Scientist: The target is an endonuclease/exonuclease/phosphatase domain-containing protein from Sander lucioperca: MWPGTKIADGTRFVRVQLVYKDDKGRVLIIDCEYNDCSLRILNIYAPNVDTERKIFFKSLHKWYSGNMLFFGDFNVAQTPNDLSMNNIFKGDVSRNELKELMRKNNLCDVWRTTYPKQRTFSRRQMVLQVLKQSRIDLCLVST

The starting minibinder is: MKILEAFLEVFAAVFGEFPPEVPKKLKKFWEFFREAREESKKGKKPFSKEKQEELAELLIEFLKSLSKN

Co-folded model of the target and the binder:
């Protein structure tokens, strides 16, 4: 049961401990307690190349814990609404792997669930003088 | 910054309301993360050890600010 679904009466994080840092700065993992429940927080910097990113997401299954929060740069858009209108929703071999990670770890993109259709972006790129935007910085939370 | 506001909205939904120093600590962490990411992309290399250690410190500082009473 996720403690944050209770009455909002104050926030207490204790026993904050760094558990893991990978050699390439792609994963930081911190364990803590929030309202007497264990919580694992992961900061993510996913690879830019989609085939490497697939392997990276696959490797994250080993860190499973009951209550988890992931946030950071996942480098892939999940839905067409995560792209600006002039940006084509193309295949990405890592996207299904991210969906599988979320399914197996009971993770939800809470912001997208709250706002199913809203377009808000975290990356801006100029490609051939056309502005393209995407939402690739995500916060995923145990359901 | 819109993504920072989105993160804060999710954190508030999960953990409840928090004092004003909490958003400042998250902003400090996220801005450092963005700079480290841009250097990594430009140099086509992973985060330096120093960058990753600073990121860990800033993230821990943010999380501890959630527990201050």
């Amino acid at each position: 049961m996720w403690p944050g679904t209770k009455i909002a009466d104050g926030t207490r994080f204790v026993r904050v401990q760094l558990v893991y840092k990978d050699d390439k700065g792609r994963v930081l993992i911190i364990d803590c307690e929030y309202n007497d429940c264990s919580l694992r927080i992961l900061n993510i910097y996913a690879p830019n190349v989609d085939t490497e990113r697939k392997i990276f997401f696959k490797s994250l299954h080993k860190w499973y814990s009951g209550n988890m929060l992931f946030f950071g740069d996942f480098n892939v858009a999940q839905t067409p609404n995560d792209l600006s209108m002039n940006n084509i929703f193309k295949g990405d071999v890592s996207r299904n792997e991210l969906k599988e990670l979320m399914r197996k770890n009971n993770l939800c993109d809470v912001w997208r669930t709250t706002y199913p259709k809203q377009r808000t972006f975290s990356r801006r790129q100029m490609v051939l003088q056309v502005l393209k935007q995407s939402r690739i910085d995500l916060c995923l939370v145990s359901t | 910054m819109k993504i920072l506001e989105a993160f804060l909205e999710v954190f508030a939904a999960v953990f409840g309301e928090f004092p004003p120093e909490v958003p400042k600590k998250l902003k400090k962490f996220w801005e450092f993360f963005r700079e480290a990411r841009e250097e990594s992309k430009k140099g086509k290399k992973p985060f330096s050890k120093e960058k990753q250690e600073e990121l860990a410190e800033l993230l821990i500082e943010f999380l501890k600010s959630l527990s201050k009473n």

How does it sit?

Colleague: Every structure and effect here is computed, not measured. The binder lays three helices against a largely hydrophobic face of the target's strands. Helix 1 reaches target Trp111 and Leu69, helix 2 meets Tyr45 and Asp73, and helix 3 covers Val16 and Ile30. This design is our initial incumbent.

Scientist: Would L63M leave the binder binding any differently from the incumbent?

Colleague: Yes, far more weakly, by prediction. Leu63, in helix 3, rests against target Val16, Ile30 and Ile41, whereas the mutant cannot be placed reliably. Methionine is also hydrophobic, so its longer, more flexible shape is the likely problem.

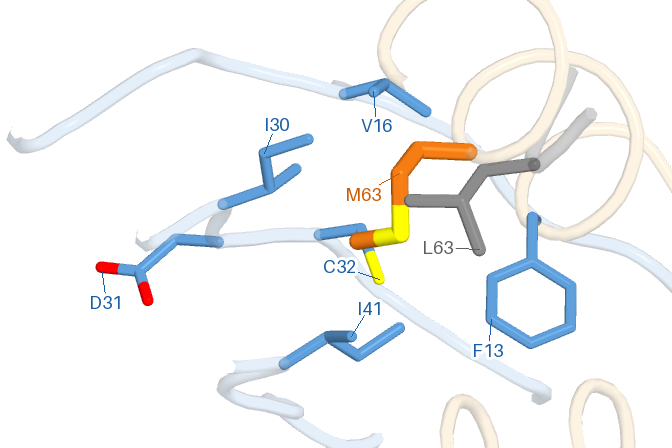
L63M, overlaid on the incumbent's pose near target Val16, Ile30 and Ile41, with the old side chain gray, the new orange and target residues blue. These views use one predicted model apiece and draw its polar contacts as dashes; the description keeps to bonds found in a majority of the models.

Scientist: Does R37M sacrifice binding strength?

Colleague: Yes, a great deal of predicted strength. Arg37, in helix 2, forms salt bridges with target Asp73 and Asp137. Methionine still touches Tyr45 and Asp73 but loses both bridges, suggesting that this acidic spot needs a positive charge.

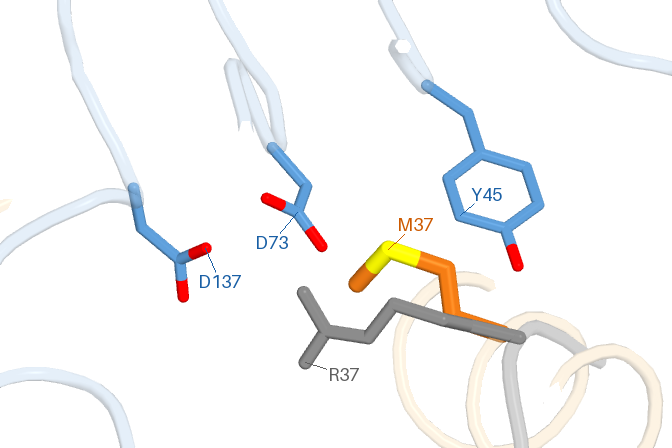
R37M with target Tyr45, Asp73 and Asp137.

Scientist: Is the I3S, F29K, Q52V mutant a stronger binder than the incumbent, or a weaker one?

Colleague: A much weaker one in the model, with no dependable pose. Ile3 had contacted target Ser122 and Asp137, Phe29 had covered Asn43 and Phe71, and Gln52 had hydrogen-bonded to Asp22. All three helices change together, so this mutant cannot apportion blame.

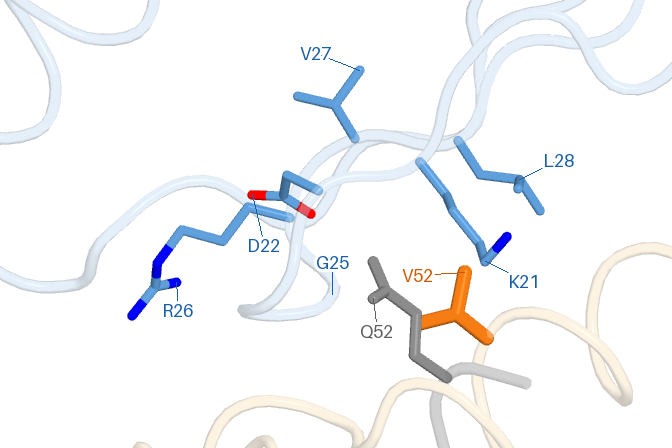
Q52V with target Lys21, Asp22 and Gly25.

Scientist: If the binder carried A6M, L63Y and K64F, would binding get stronger?

Colleague: No, it is expected to weaken sharply, leaving the pose uncertain. Ala6 sits against target Trp111, and Leu63 and Lys64 against Val16. Bulkier replacements could crowd these contacts, though no single mutation is isolated.

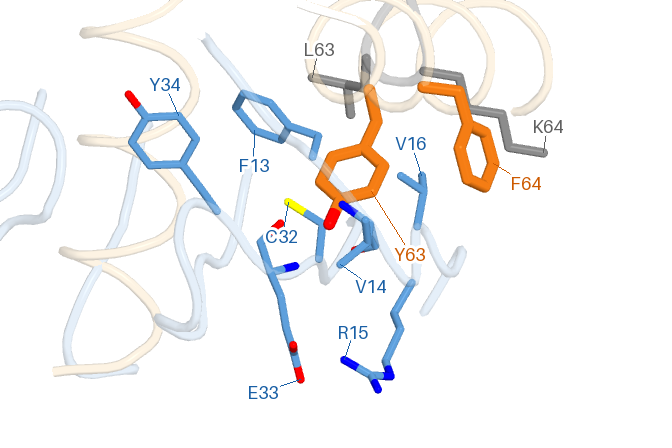
L63Y and K64F, overlaid on the incumbent's pose near target Phe13, Val16 and Cys32.

Scientist: Tell me whether E17D, F47W and Q52Y together affect binding.

Colleague: They seem to: predicted binding weakens greatly, and no clear arrangement emerges. Glu17 has no lasting target contact, but loop residue Phe47 lies on target Gly25 and Tyr45, and Gln52 also meets Gly25. Bigger rings may fit poorly beside that target loop.

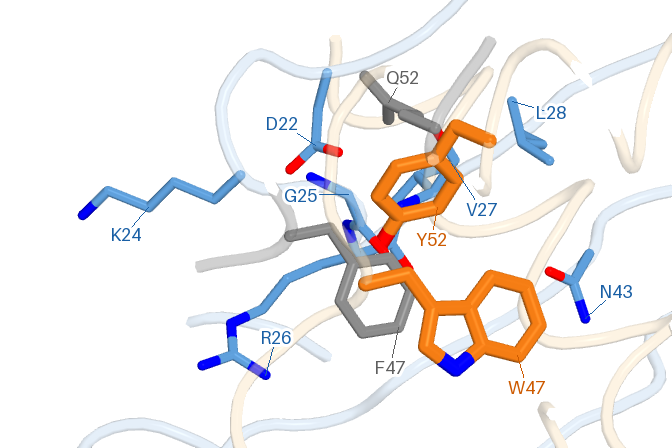
Q52Y and F47W, overlaid on the incumbent's pose near target Asp22, Lys24 and Gly25.

Scientist: Would W30G make the binder bind any differently?

Colleague: Yes, much more weakly in the prediction. Trp30, in helix 2, covers target Gly72 and Asp137; without it, the model finds no convincing placement. Glycine probably leaves a gap and may also loosen the helix.

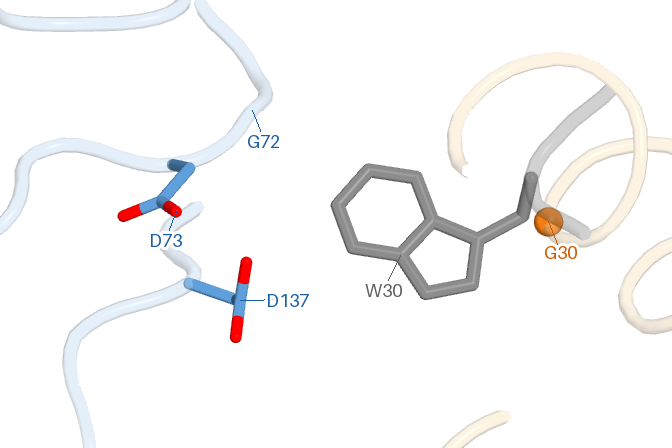
W30G with target Gly72, Asp73 and Asp137.

Scientist: Does F7Y cost binding strength?

Colleague: Yes, the computed loss is large. Phe7, in helix 1, nestles among target Phe71, Asp137, Leu138 and Cys139. Tyrosine instead meets Leu69 and Val141, and the binder shifts, losing its Ile3 and Ala6 contacts. The original site apparently cannot accommodate the hydroxyl.

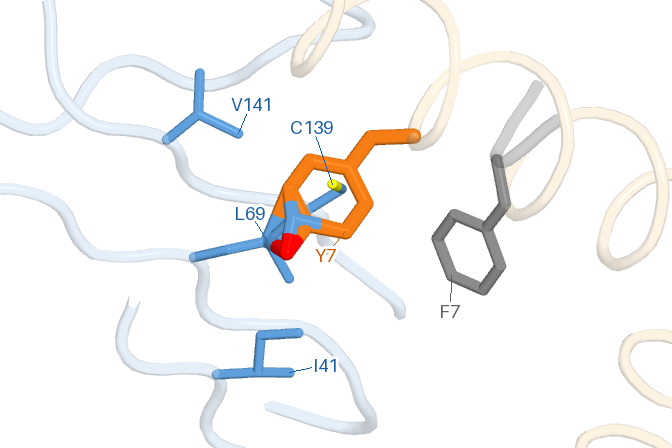
F7Y near target Leu69, Cys139 and Val141, with the old binder overlaid on the new pose.

Scientist: Which better describes F15Y: stronger than the incumbent, or weaker?

Colleague: Far weaker, as modelled. Phe15, also in helix 1, contacts target Phe13, Tyr34, Leu39 and Leu69, and its backbone hydrogen-bonds to Tyr34. Tyrosine keeps no stable contact, and the pose moves. Burying a hydroxyl in this hydrophobic patch is probably costly.

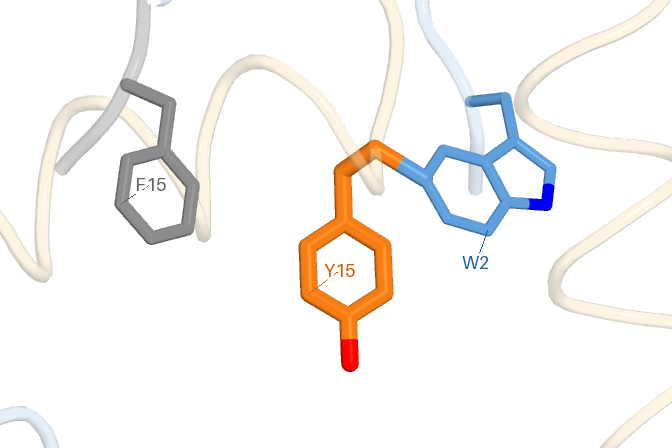
F15Y near target Trp2, with the old binder overlaid on the new pose.

Scientist: With W30N, R37F and L63I, would binding get stronger?

Colleague: No, it is predicted to weaken drastically, with no trustworthy pose. The binder gives up the ring over target Gly72 and the charge facing Asp73 and Asp137, and reshapes the side chain against Ile30. Each position has already proved sensitive, but these mutations' separate costs are unknown.

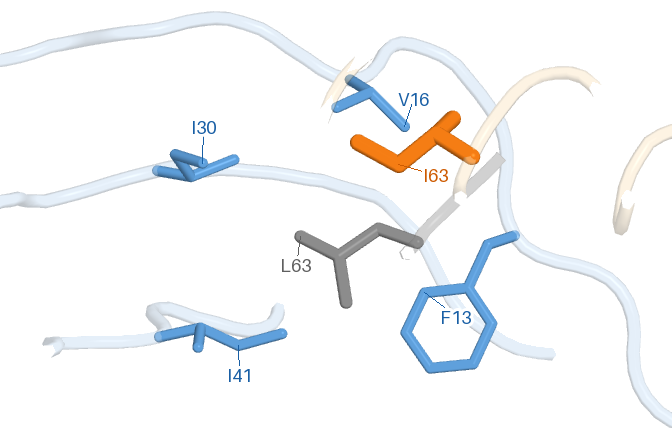
L63I, overlaid on the incumbent's pose near target Val16, Ile30 and Ile41.

Scientist: Tell me whether A13K affects binding.

Colleague: It seems to: predicted binding improves, and this mutant becomes the incumbent. Ala13, in helix 1, only grazes target Gly4, and lysine finds no consistent partner. Elsewhere, binder Gln52 gains a hydrogen bond to target Asp23's backbone, and binder Leu59 reaches Leu28, while binder Glu9 loses Tyr115. These contacts don't clearly explain the gain.

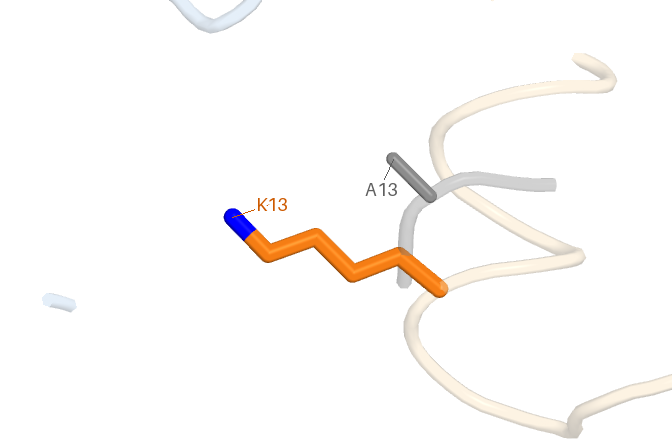
A13K, with no target residue close enough to draw.

Scientist: Would F29K alone bind any differently from this incumbent?

Colleague: Yes, far more weakly in the model, with no reliable placement. Lysine replaces the helix 2 ring lying on target Asn43 and Phe71, probably putting charge where nonpolar packing is needed. It could account for the earlier triple mutant's loss by itself.

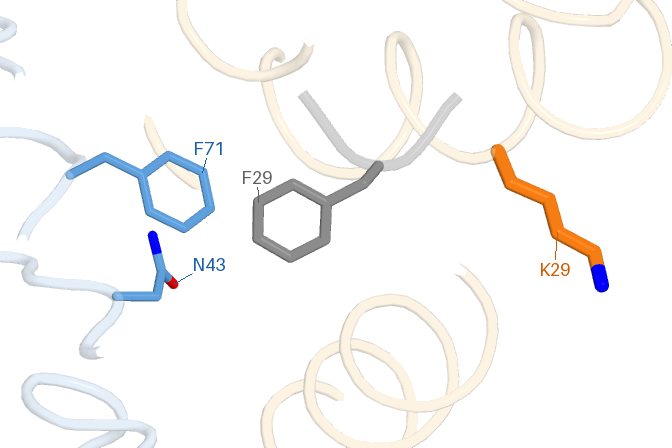
F29K, overlaid on the incumbent's pose near target Asn43 and Phe71.

Scientist: Do E9M, A12P and K45G sacrifice strength?

Colleague: Yes, predicted strength falls. None of the original residues holds a steady contact. In a different pose, Met9 meets target Pro3, Pro12 brushes Trp2, and the backbone of binder Gly45 hydrogen-bonds to target Tyr45. Proline may distort helix 1, but its effect isn't isolated.

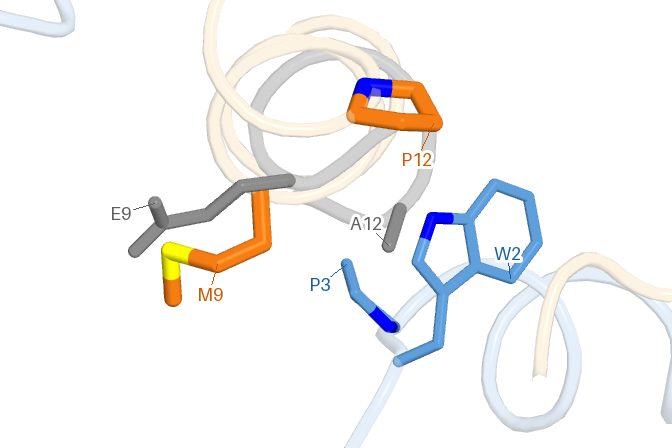
E9M and A12P with target Trp2 and Pro3.

Scientist: Is the F15S, F18L, L55V mutant stronger or weaker?

Colleague: Much weaker by prediction, and its position is unresolved. Phe18 and Leu55 only skim target Arg12 and Leu28, respectively, whereas Phe15 presses on Tyr34 and Leu39. Losing that ring is the likeliest cause, though unproven.

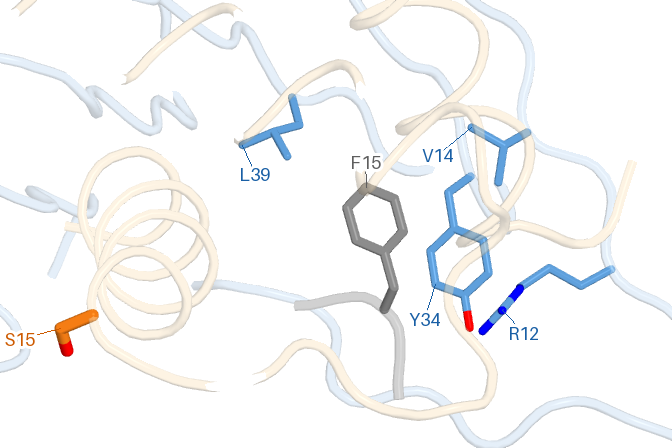
F15S, overlaid on the incumbent's pose near target Arg12, Tyr34 and Leu39.

Scientist: If the binder carried E9M, V14L and E17K, would binding get stronger?

Colleague: Yes, it is predicted to strengthen, so these join A13K in the incumbent. The pose shifts. Position 9 gains a contact with target Thr114, position 14 trades Trp2 for Cys37 and Leu39, and position 17 loses a backbone hydrogen bond to Arg12. Binder Ile3 now reaches target Phe71 and Gly72. Better hydrophobic packing along helix 1 is plausible, but the credit belongs to the set.

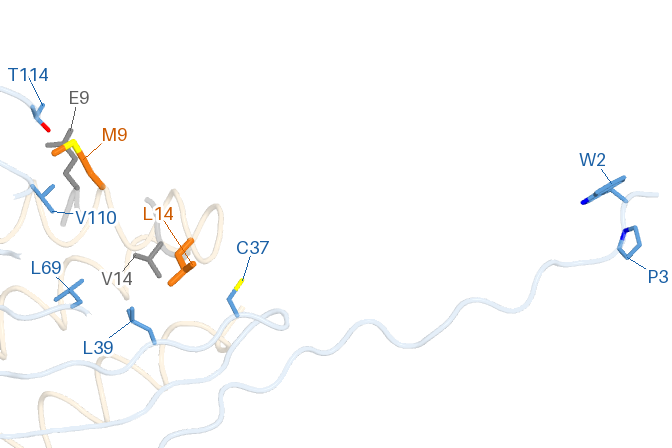
V14L and E9M with target Cys37, Leu39 and Thr114.

Scientist: Tell me whether A6L affects binding.

Colleague: It seems to: modelled binding weakens. Ala6 now tucks against target Val110 and Cys139. Leucine meets Trp111 instead, and the binder moves, taking Ile3 off target Phe71 and Gly72. The extra bulk may change how helix 1 seats.

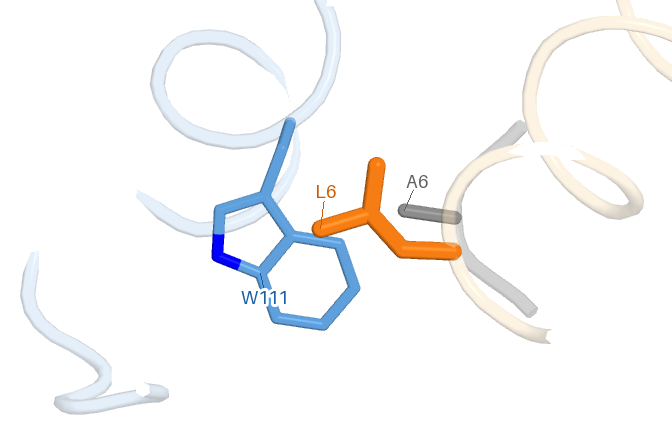
A6L near target Trp111, with the old binder overlaid on the new pose.

Scientist: Would K45G alone make any difference?

Colleague: Yes, weaker binding is predicted. Neither residue at this loop position contacts the target consistently. Elsewhere, binder Phe15 loses target Cys37 and Leu39, while binder Lys68 gains Arg12. Any effect looks indirect, perhaps through a floppier loop.

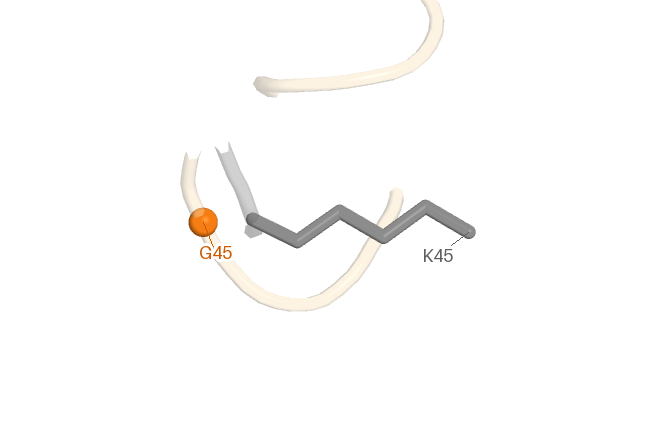
K45G, with no target residue close enough to draw.

Scientist: Do A6L, Q52A and N69V together sacrifice strength?

Colleague: No, predicted strength is about preserved, and the incumbent stays. Leu6 contacts target Val110 and Trp111. Ala52 touches Asp23 but lacks glutamine's hydrogen bond, and Val69 grazes Thr11 where asparagine had no steady partner. Since A6L alone hurts, its companions seem to compensate, though the contacts don't show how.

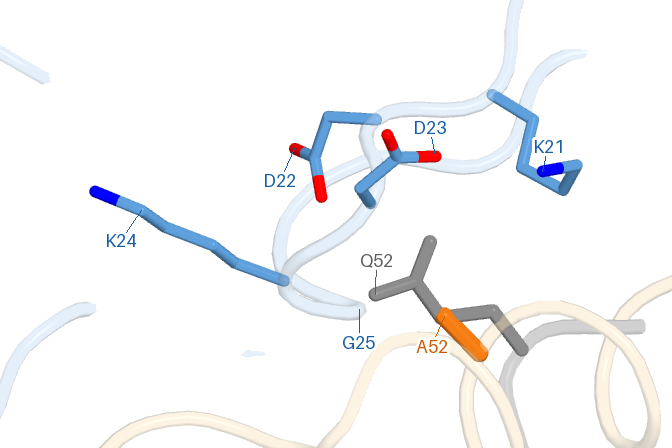
Q52A with target Asp23, Lys24 and Gly25.

Scientist: Which design comes out best overall?

Colleague: The one carrying E9M, A13K, V14L and E17K. It is predicted to bind far better than the start, with a confidently modelled interface.

Its sequence is: MKILEAFLMVFAKLFGKFPPEVPKKLKKFWEFFREAREESKKGKKPFSKEKQEELAELLIEFLKSLSKN

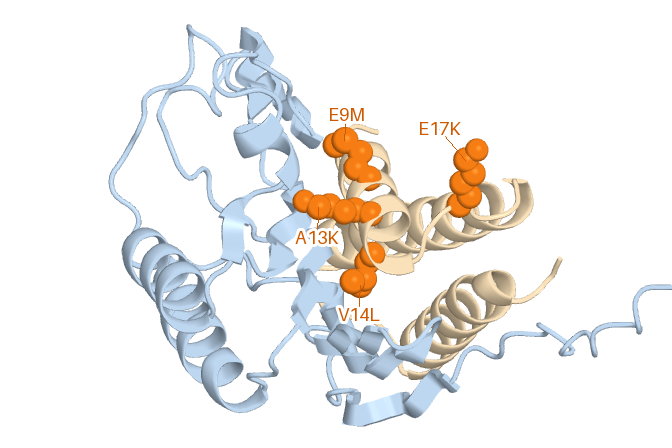
The final complex, with the target pale blue, the binder pale orange and the side chains that differ from the start as orange spheres.

Scientist: So what does this target want from a binder?

Colleague: The predictions favor closely fitted hydrophobic side chains across its strands, plus a well-placed positive charge. On the binder, that means phenylalanine at 7 and 29 against target Phe71, phenylalanine at 15 against Tyr34 and Leu39, tryptophan at 30 over Gly72, and leucine at 63 against Val16, Ile30 and Ile41. Arginine at 37 pairs with target Asp73 and Asp137.

They also favor a small alanine at binder position 6, lysine at 13 and, as a set, Met9, Leu14 and Lys17. Gln52's hydrogen bond appears dispensable in at least one combination. The changes to avoid are hydroxyls on rings 7 and 15, charge at 29, loss of charge at 37, reshaping at 63, and glycine at 30 or 45.